The target was the archaeal 50S ribosomal protein L14e, a component of the large ribosomal subunit. Its binding site combined loops with neighbouring strands and a small part of a helix.

Target sequence: MVVERGRVCTKLLGREAGNICAITERVDKNFAMVVGPNVRKRRCNITHLELHDTKLELPDEASDDDFINELTKMIQ

Starting binder, a nanobody: QVQLVESGGGLVQPGGSLRLSCAASGFTFRKLVVNWYRQVPGQGLEWVTSISSKGIILYADSVKGRFTVSRDNPKSTVSLQMNSLKPEDTGVYYCMAMNTSLLGIKHWGQGTQVTVSS

Computed backbone of the complex, before any changes:
Amino acid sequence: MVVERGRVCTKLLGREAGNICAITERVDKNFAMVVGPNVRKRRCNITHLELHDTKLELPDEASDDDFINELTKMIQ
Amino acid sequence: QVQLVESGGGLVQPGGSLRLSCAASGFTFRKLVVNWYRQVPGQGLEWVTSISSKGIILYADSVKGRFTVSRDNPKSTVSLQMNSLKPEDTGVYYCMAMNTSLLGIKHWGQGTQVTVSS
Repeated sequence: MVVERGRVCTKLLGREAGNICAITERVDKNFAMVVGPNVRKRRCNITHLELHDTKLELPDEASDDDFINELTKMIQ
Repeated sequence: QVQLVESGGGLVQPGGSLRLSCAASGFTFRKLVVNWYRQVPGQGLEWVTSISSKGIILYADSVKGRFTVSRDNPKSTVSLQMNSLKPEDTGVYYCMAMNTSLLGIKHWGQGTQVTVSS
């Protein structure tokens, strides 16, 4: 799985463990920005994520709220 | 069929130590991520520590340096060594296990009481 914008993940560790999120951008080789319905927008160590086959296909100009809305549809 | 059982709780004086255990059955243990949470009376659950299937460990700031988590995959257990205990560590300690699949299910133990008091 590629670490890229739109990649659907699960947070593995910390207070948000088990919550679905998506990568909004790769920060560097170790970190990515993530957002989810129950995941605060912040930098996250890529090793703390389980990457899934699913990738959100949203326009380049899509907002973080657009990502959250798509993820919310997946968990309903 | 899928079970987590915590043990090792008890009453201890400030500065003392306890070792909690979380025993898993009905799982492929080596693939699980295990988290410890605690419930303080009158408050919600507080995350304490995590240990991934690959052995990556993270601690809450409030316990870092005092608590040590470890796993024993052949025995299907996770242990939490708690040293230099303080009254604010009092609470019911739960282990939670999850697999890493999309929309994976969280499994909770029944909890074990830890009381730090004079």

The target loop carrying L12, L13, G14, R15 and A17 offered greasy side chains and backbone groups available for hydrogen bonding. The nanobody met it with framework residue W47 and its three recognition loops, CDR1, CDR2 and CDR3, the last of which also reached target I20, E50, H52 and M74. All structures and binding outcomes here were computed, not measured. Each candidate was made from, and compared with, the best design so far, called the baseline.

## Candidate 1

Mutating T to I at position 100, in CDR3, gave a poorer predicted binder. Threonine had rested against target L12 and E50, whereas isoleucine touched E50 and H52. The pose shifted, and binder V33 also left target L12, suggesting that the extra bulk did not fit the original arrangement.

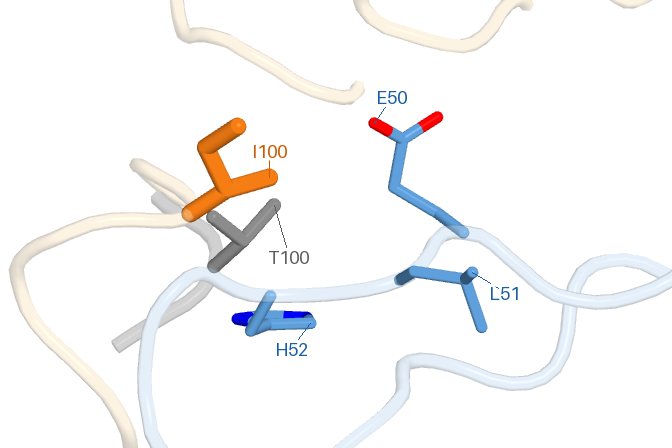
T to I at position 100 near target E50 and H52, with the old binder laid onto the new pose (old side chain gray, new orange, target blue). The close-ups each come from a single predicted structure, whose polar contacts are dashed; the text follows the consensus of the predictions, so the two can differ.

## Candidate 2

This candidate combined S to K at position 50, I to Y at 51 and I to S at 56, all in CDR2, with L to S at 102 in CDR3. It came out far behind in the prediction, with no reliable placement on the target. Binder S50 and I56 had touched target L13, and binder L102 had covered target I20, H52 and M74. Charged or small polar replacements plausibly suited these largely greasy surfaces badly.

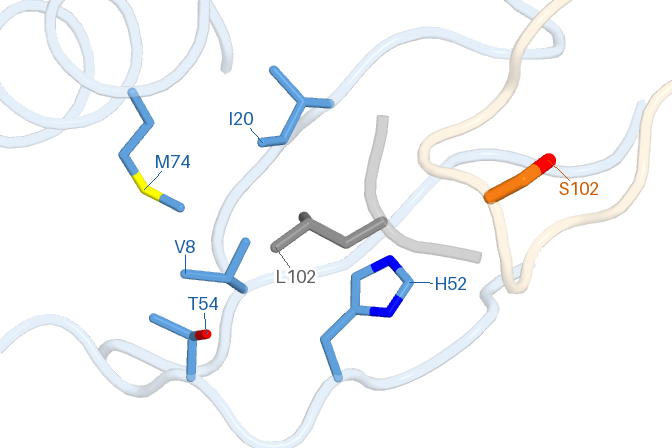
L to S at position 102, overlaid on the baseline pose near target I20, H52 and M74.

## Candidate 3

Pairing V to K at position 33 in CDR1 with L to M at 58 in CDR2 produced a much poorer predicted binder, whose docking was uncertain. The valine had lain against target L12, and the leucine against target L13 and H48. A charge beside L12 seemed the likelier problem, although neither mutation was tested alone.

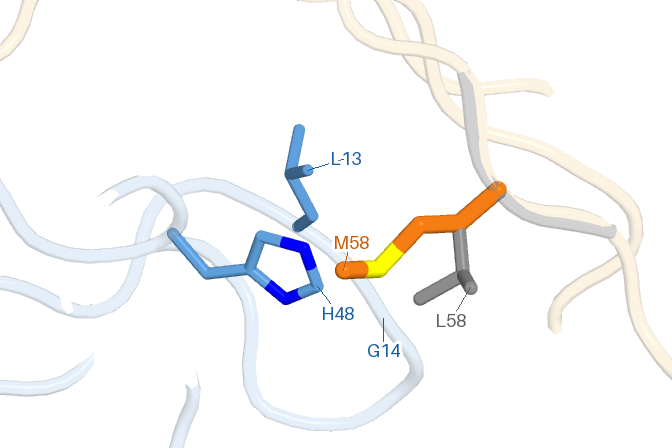
L to M at position 58, overlaid on the baseline pose near target L13 and H48.

## Candidate 4

S to M at position 50 accompanied three CDR3 mutations: M to K at 98, T to L at 100 and L to K at 103. The prediction put this candidate far behind and found no convincing complex. Binder M98 had covered target L12, A17 and G18, which offered lysine no opposite charge. That mismatch and crowding at position 100 may both have contributed.

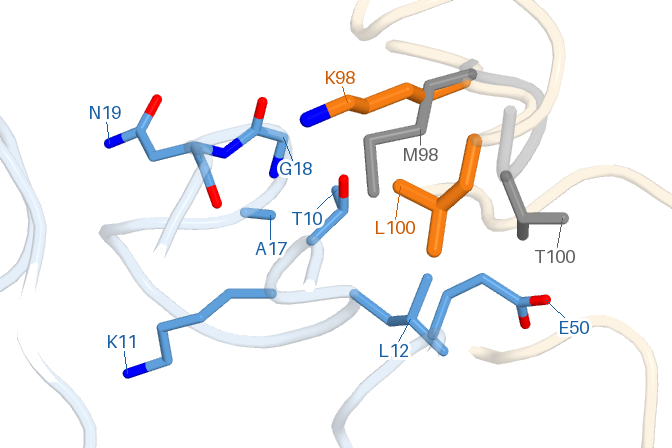
T to L at position 100 and M to K at 98, overlaid on the baseline pose near target L12, A17 and E50.

## Candidate 5

The mutations spanned all three CDRs: V to I at position 33, S to W at 50, L to R at 102 and L to S at 103. The result was a far poorer predicted binder without a dependable pose. Binder S50 had hydrogen-bonded to the backbone of target G14, so tryptophan may have been too large for that close approach, though the other changes could also have been responsible.

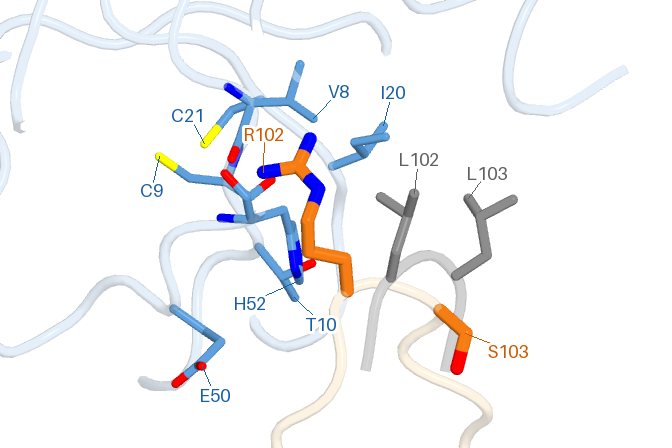
L to R at position 102 and L to S at 103, overlaid on the baseline pose near target I20 and H52.

## Candidate 6

CDR2 received S to L at position 52 and L to D at 58, while CDR3 received M to F at 98 and T to A at 100. This candidate came out ahead in the prediction and became the baseline.

Binder L52 now pressed against target L12 and L13, where serine had only grazed L13. F98 kept methionine's contacts and added target T10, A100 retained target E50, and framework Y37 gained hydrogen bonds to the backbone of target G14 and R15. Better hydrophobic coverage around target L12 may have outweighed contacts lost at binder positions 33, 58, 100 and 102, but no single mutation could be credited.

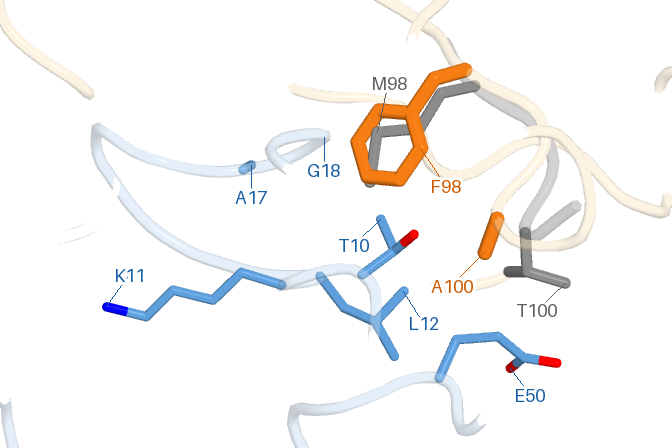
M to F at position 98 and T to A at 100, with target T10, L12, A17 and E50.

## Candidate 7

With D to E at position 58 and A to T at 100, the design fell behind the new baseline in the prediction. E58 reached target L13 and T100 regained target L12, while binder Y37 stopped leaning on target R15. The added contacts brought no net benefit, perhaps because position 100 was better kept small.

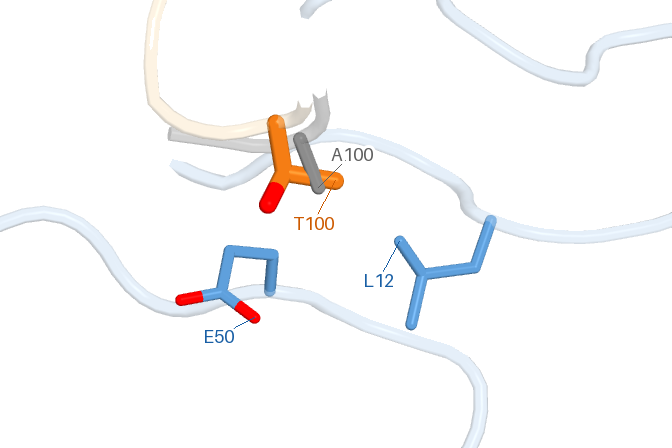
A to T at position 100, beside target L12 and E50.

## Candidate 8

F to Q at position 98 and A to R at 100 made a much poorer predicted binder. Arginine formed a salt bridge with target E50, and glutamine hydrogen-bonded to the backbone of target G18. However, the ring's contacts with target T10, L12 and A17 disappeared, as did the hydrogen bonds from binder Y37. Polar groups must shed water to pair up, which may explain why the new bonds did not compensate.

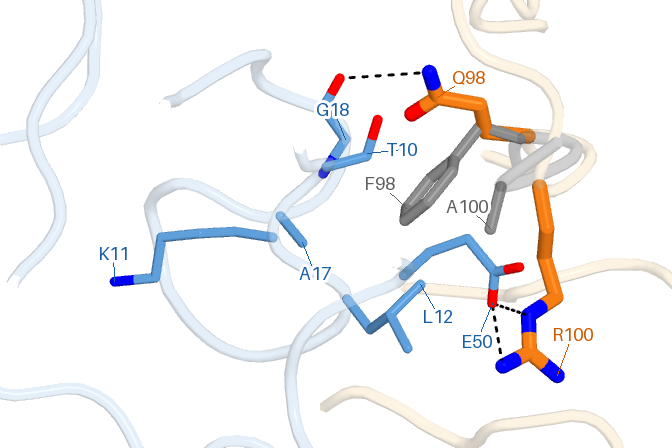
F to Q at position 98 and A to R at 100, with target L12, G18 and E50.

## Candidate 9

Combining L to N at position 52 with S to K at 101, in CDR3, left the design behind in the prediction. Lysine gained a salt bridge to target E50, while asparagine kept target L13 but lost L12. Again, an ion pair apparently failed to repay lost hydrophobic cover.

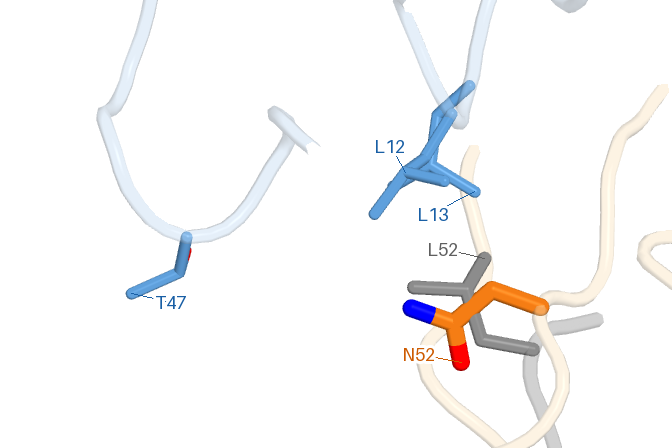
L to N at position 52, near target L12, L13 and T47.

## Candidate 10

I to V at position 56 left predicted binding about the same, and the baseline stood. Isoleucine had only brushed target T47, and valine made no lasting contact, consistent with a position now at the edge of the interface.

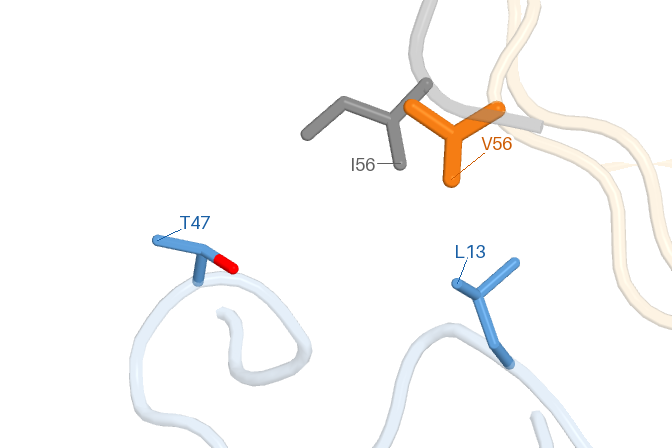
I to V at position 56, near target L13 and T47.

## Candidate 11

S to M at position 50 with I to L at 56 came out roughly level in the prediction and was not kept. Methionine settled against target L12 and L13, while L56 remained peripheral. Binder N35 gained a hydrogen bond to the backbone of target L12, and binder W47 reached L13. In exchange, binder Y37 lost target R15 and binder L52 lost target L13, so gains and losses may have cancelled.

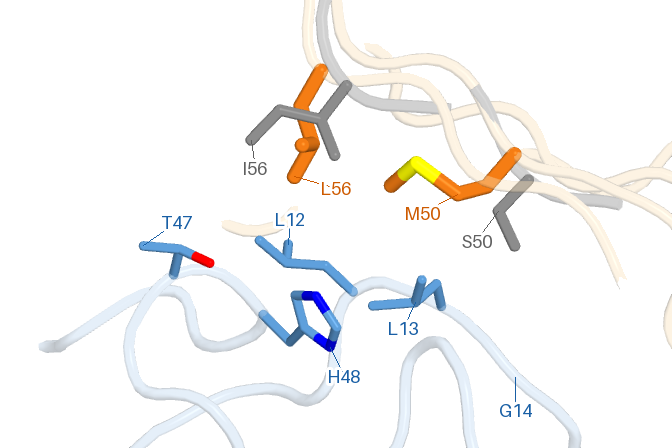
S to M at position 50 and I to L at 56, with target L12, L13 and T47.

## Candidate 12

On its own, S to V at position 50 gave a better predicted binder and was carried forward. Valine sat against target L13, where serine had only skimmed the loop. The surrounding contacts changed just as in candidate 11, which suggested that the side chain itself mattered. Compact, branched valine may have fitted more snugly than methionine, with less flexibility to lose on binding.

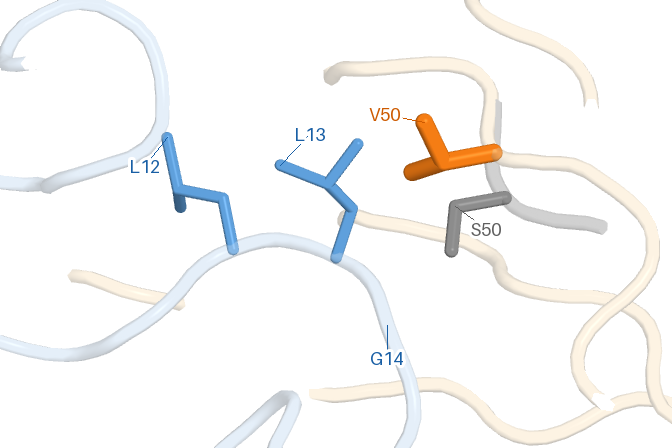
S to V at position 50, beside target L12, L13 and G14.

## Candidate 13

A to L at position 100 came out behind in the prediction. Both side chains touched target E50, so the contacts alone did not explain the loss. As in candidate 1, a larger hydrophobic group seemed unwelcome beside this acidic residue.

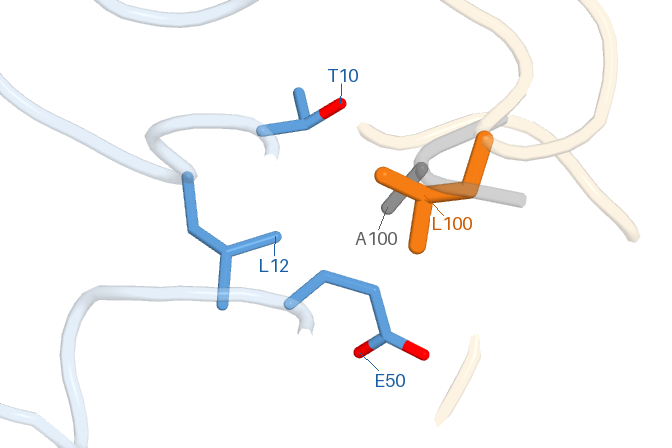
A to L at position 100, near target T10, L12 and E50.

## Candidate 14

D to M at position 58 and L to Y at 103 yielded a comparable predicted binder, leaving the baseline in place. Methionine kept target L13 and added H48. Binder L103 by now lay against target I20 and H52, and tyrosine extended this to V8 and M74, with a hydrogen bond to target T54. A wider footprint therefore did not guarantee a better prediction.

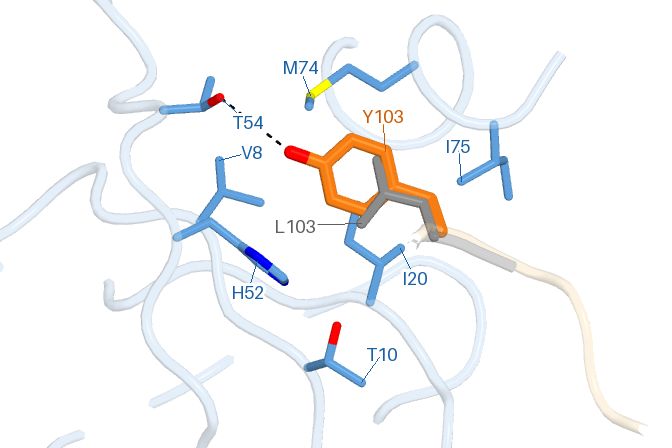
L to Y at position 103, among target V8, I20, H52, T54 and M74.

## Candidate 15

N to R at position 35, in CDR1, joined D to K at 58, F to Y at 98 and A to G at 100. The candidate fell far behind in the prediction and could not be placed with confidence. Binder N35 had bonded to the backbone of target L12, a residue also covered by binder F98. A long arginine or an added hydroxyl may have disrupted that close fit.

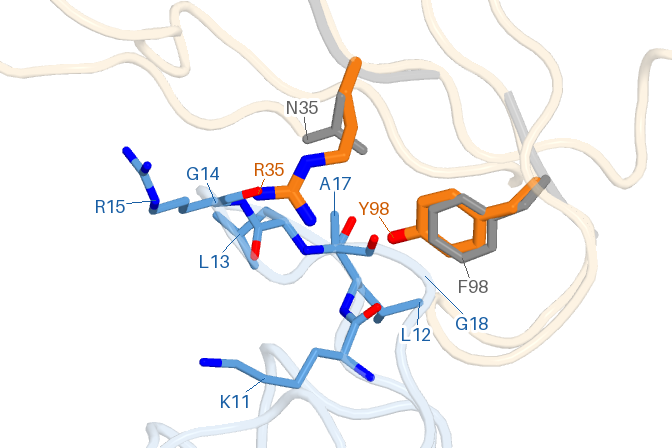
F to Y at position 98 and N to R at 35, overlaid on the baseline pose near target L12, G14 and A17.

## Candidate 16

N to S at position 35, F to Y at 98, S to T at 101 and L to M at 103 together gave a far poorer predicted binder. Although each change was chemically modest, no trustworthy pose emerged. Like candidate 15, it altered both N35 and F98 of the binder, hinting that one or both were important for holding target L12.

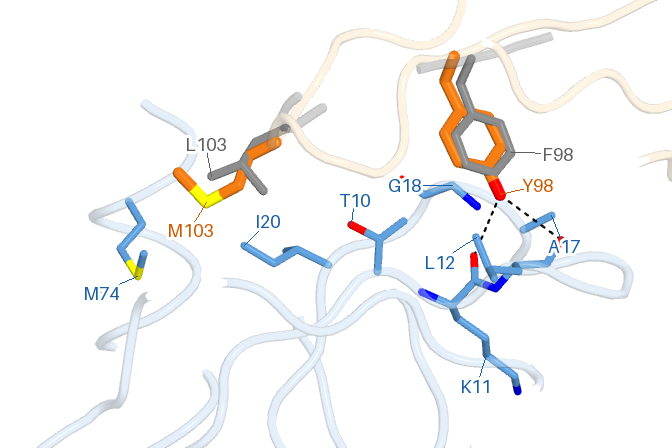
F to Y at position 98 and L to M at 103, with target L12, A17, I20 and M74.

## Candidate 17

I to T at position 56 with L to I at 103 came out ahead in the prediction, and both entered the baseline. Position 56 made no persistent contact before or after, and I103 touched target I20 and H52 just as leucine had. The contacts did not explain the gain, though isoleucine's different branching may have fitted that patch better.

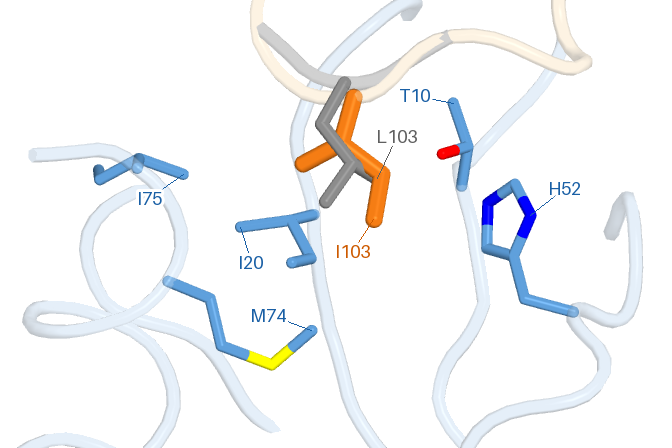
L to I at position 103, near target I20, H52 and M74.

## Candidate 18

A poorer predicted binder resulted from L to D at position 52 and L to P at 102. Aspartate scarcely reached target L12, which leucine had covered, and proline lost a faint contact with target T10. The outcome echoed candidate 9 in suggesting a hydrophobic preference at 52, although proline might also have distorted CDR3.

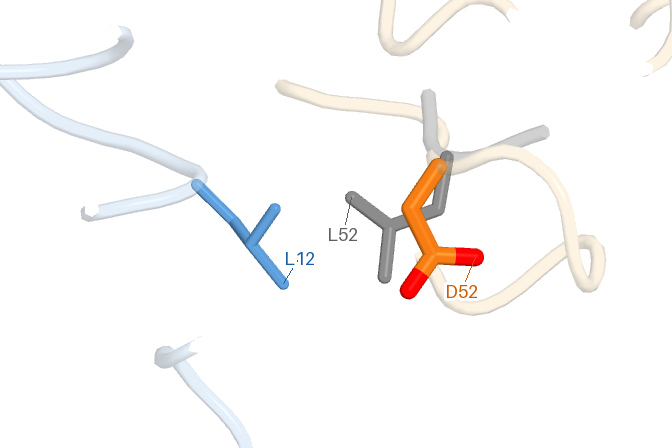
L to D at position 52, beside target L12.

## Candidate 19

CDR3 took F to L at position 98, A to R at 100, S to L at 101 and L to N at 102, and the design came out far behind in the prediction. L98 kept target L12, A17 and G18 but lost T10, while positions 101 and 102 gave up only marginal contacts. As in candidate 8, a salt bridge from R100 to target E50 did not rescue a design lacking the phenylalanine.

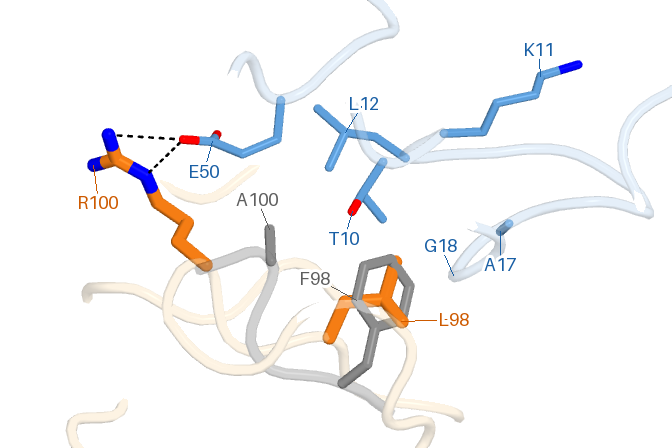
F to L at position 98 and A to R at 100, with target T10, L12 and E50.

## The resulting design

Candidate 17 was the best overall, a far better predicted binder than the starting nanobody, with a confidently modelled interface. It carried L52, D58, F98 and A100 from candidate 6, V50 from candidate 12, and its own T56 and I103.

Final sequence: QVQLVESGGGLVQPGGSLRLSCAASGFTFRKLVVNWYRQVPGQGLEWVTVILSKGTIDYADSVKGRFTVSRDNPKSTVSLQMNSLKPEDTGVYYCMAFNASLIGIKHWGQGTQVTVSS

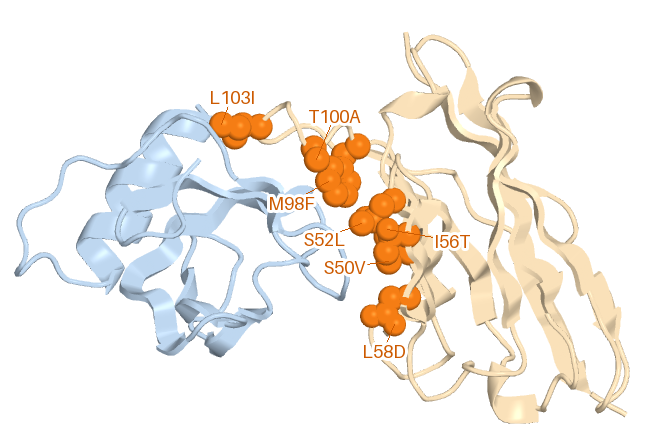
The final complex, with the target pale blue, the binder pale orange and side chains that differ from the start as orange spheres.

The predictions favored hydrophobic cover for target L12 and L13, supplied by binder W47, a compact valine at 50, leucine at 52 and phenylalanine at 98. Among the retained mutations, only the valine's benefit was shown in isolation. Polar binder residues held the target backbone, with N35 bonding to L12, Y37 to G14 and K106 to A17. Alanine was favored at 100, beside target E50, and the best design placed isoleucine at 103 against target I20 and H52. Binder positions 56 and 58 appeared more tolerant.

The predictions disfavored bulk at 100 and, in combined mutations, polar residues at 52 and replacement of N35 or F98. Designs that gained a salt bridge to target E50 while giving up hydrophobic contact consistently came out behind.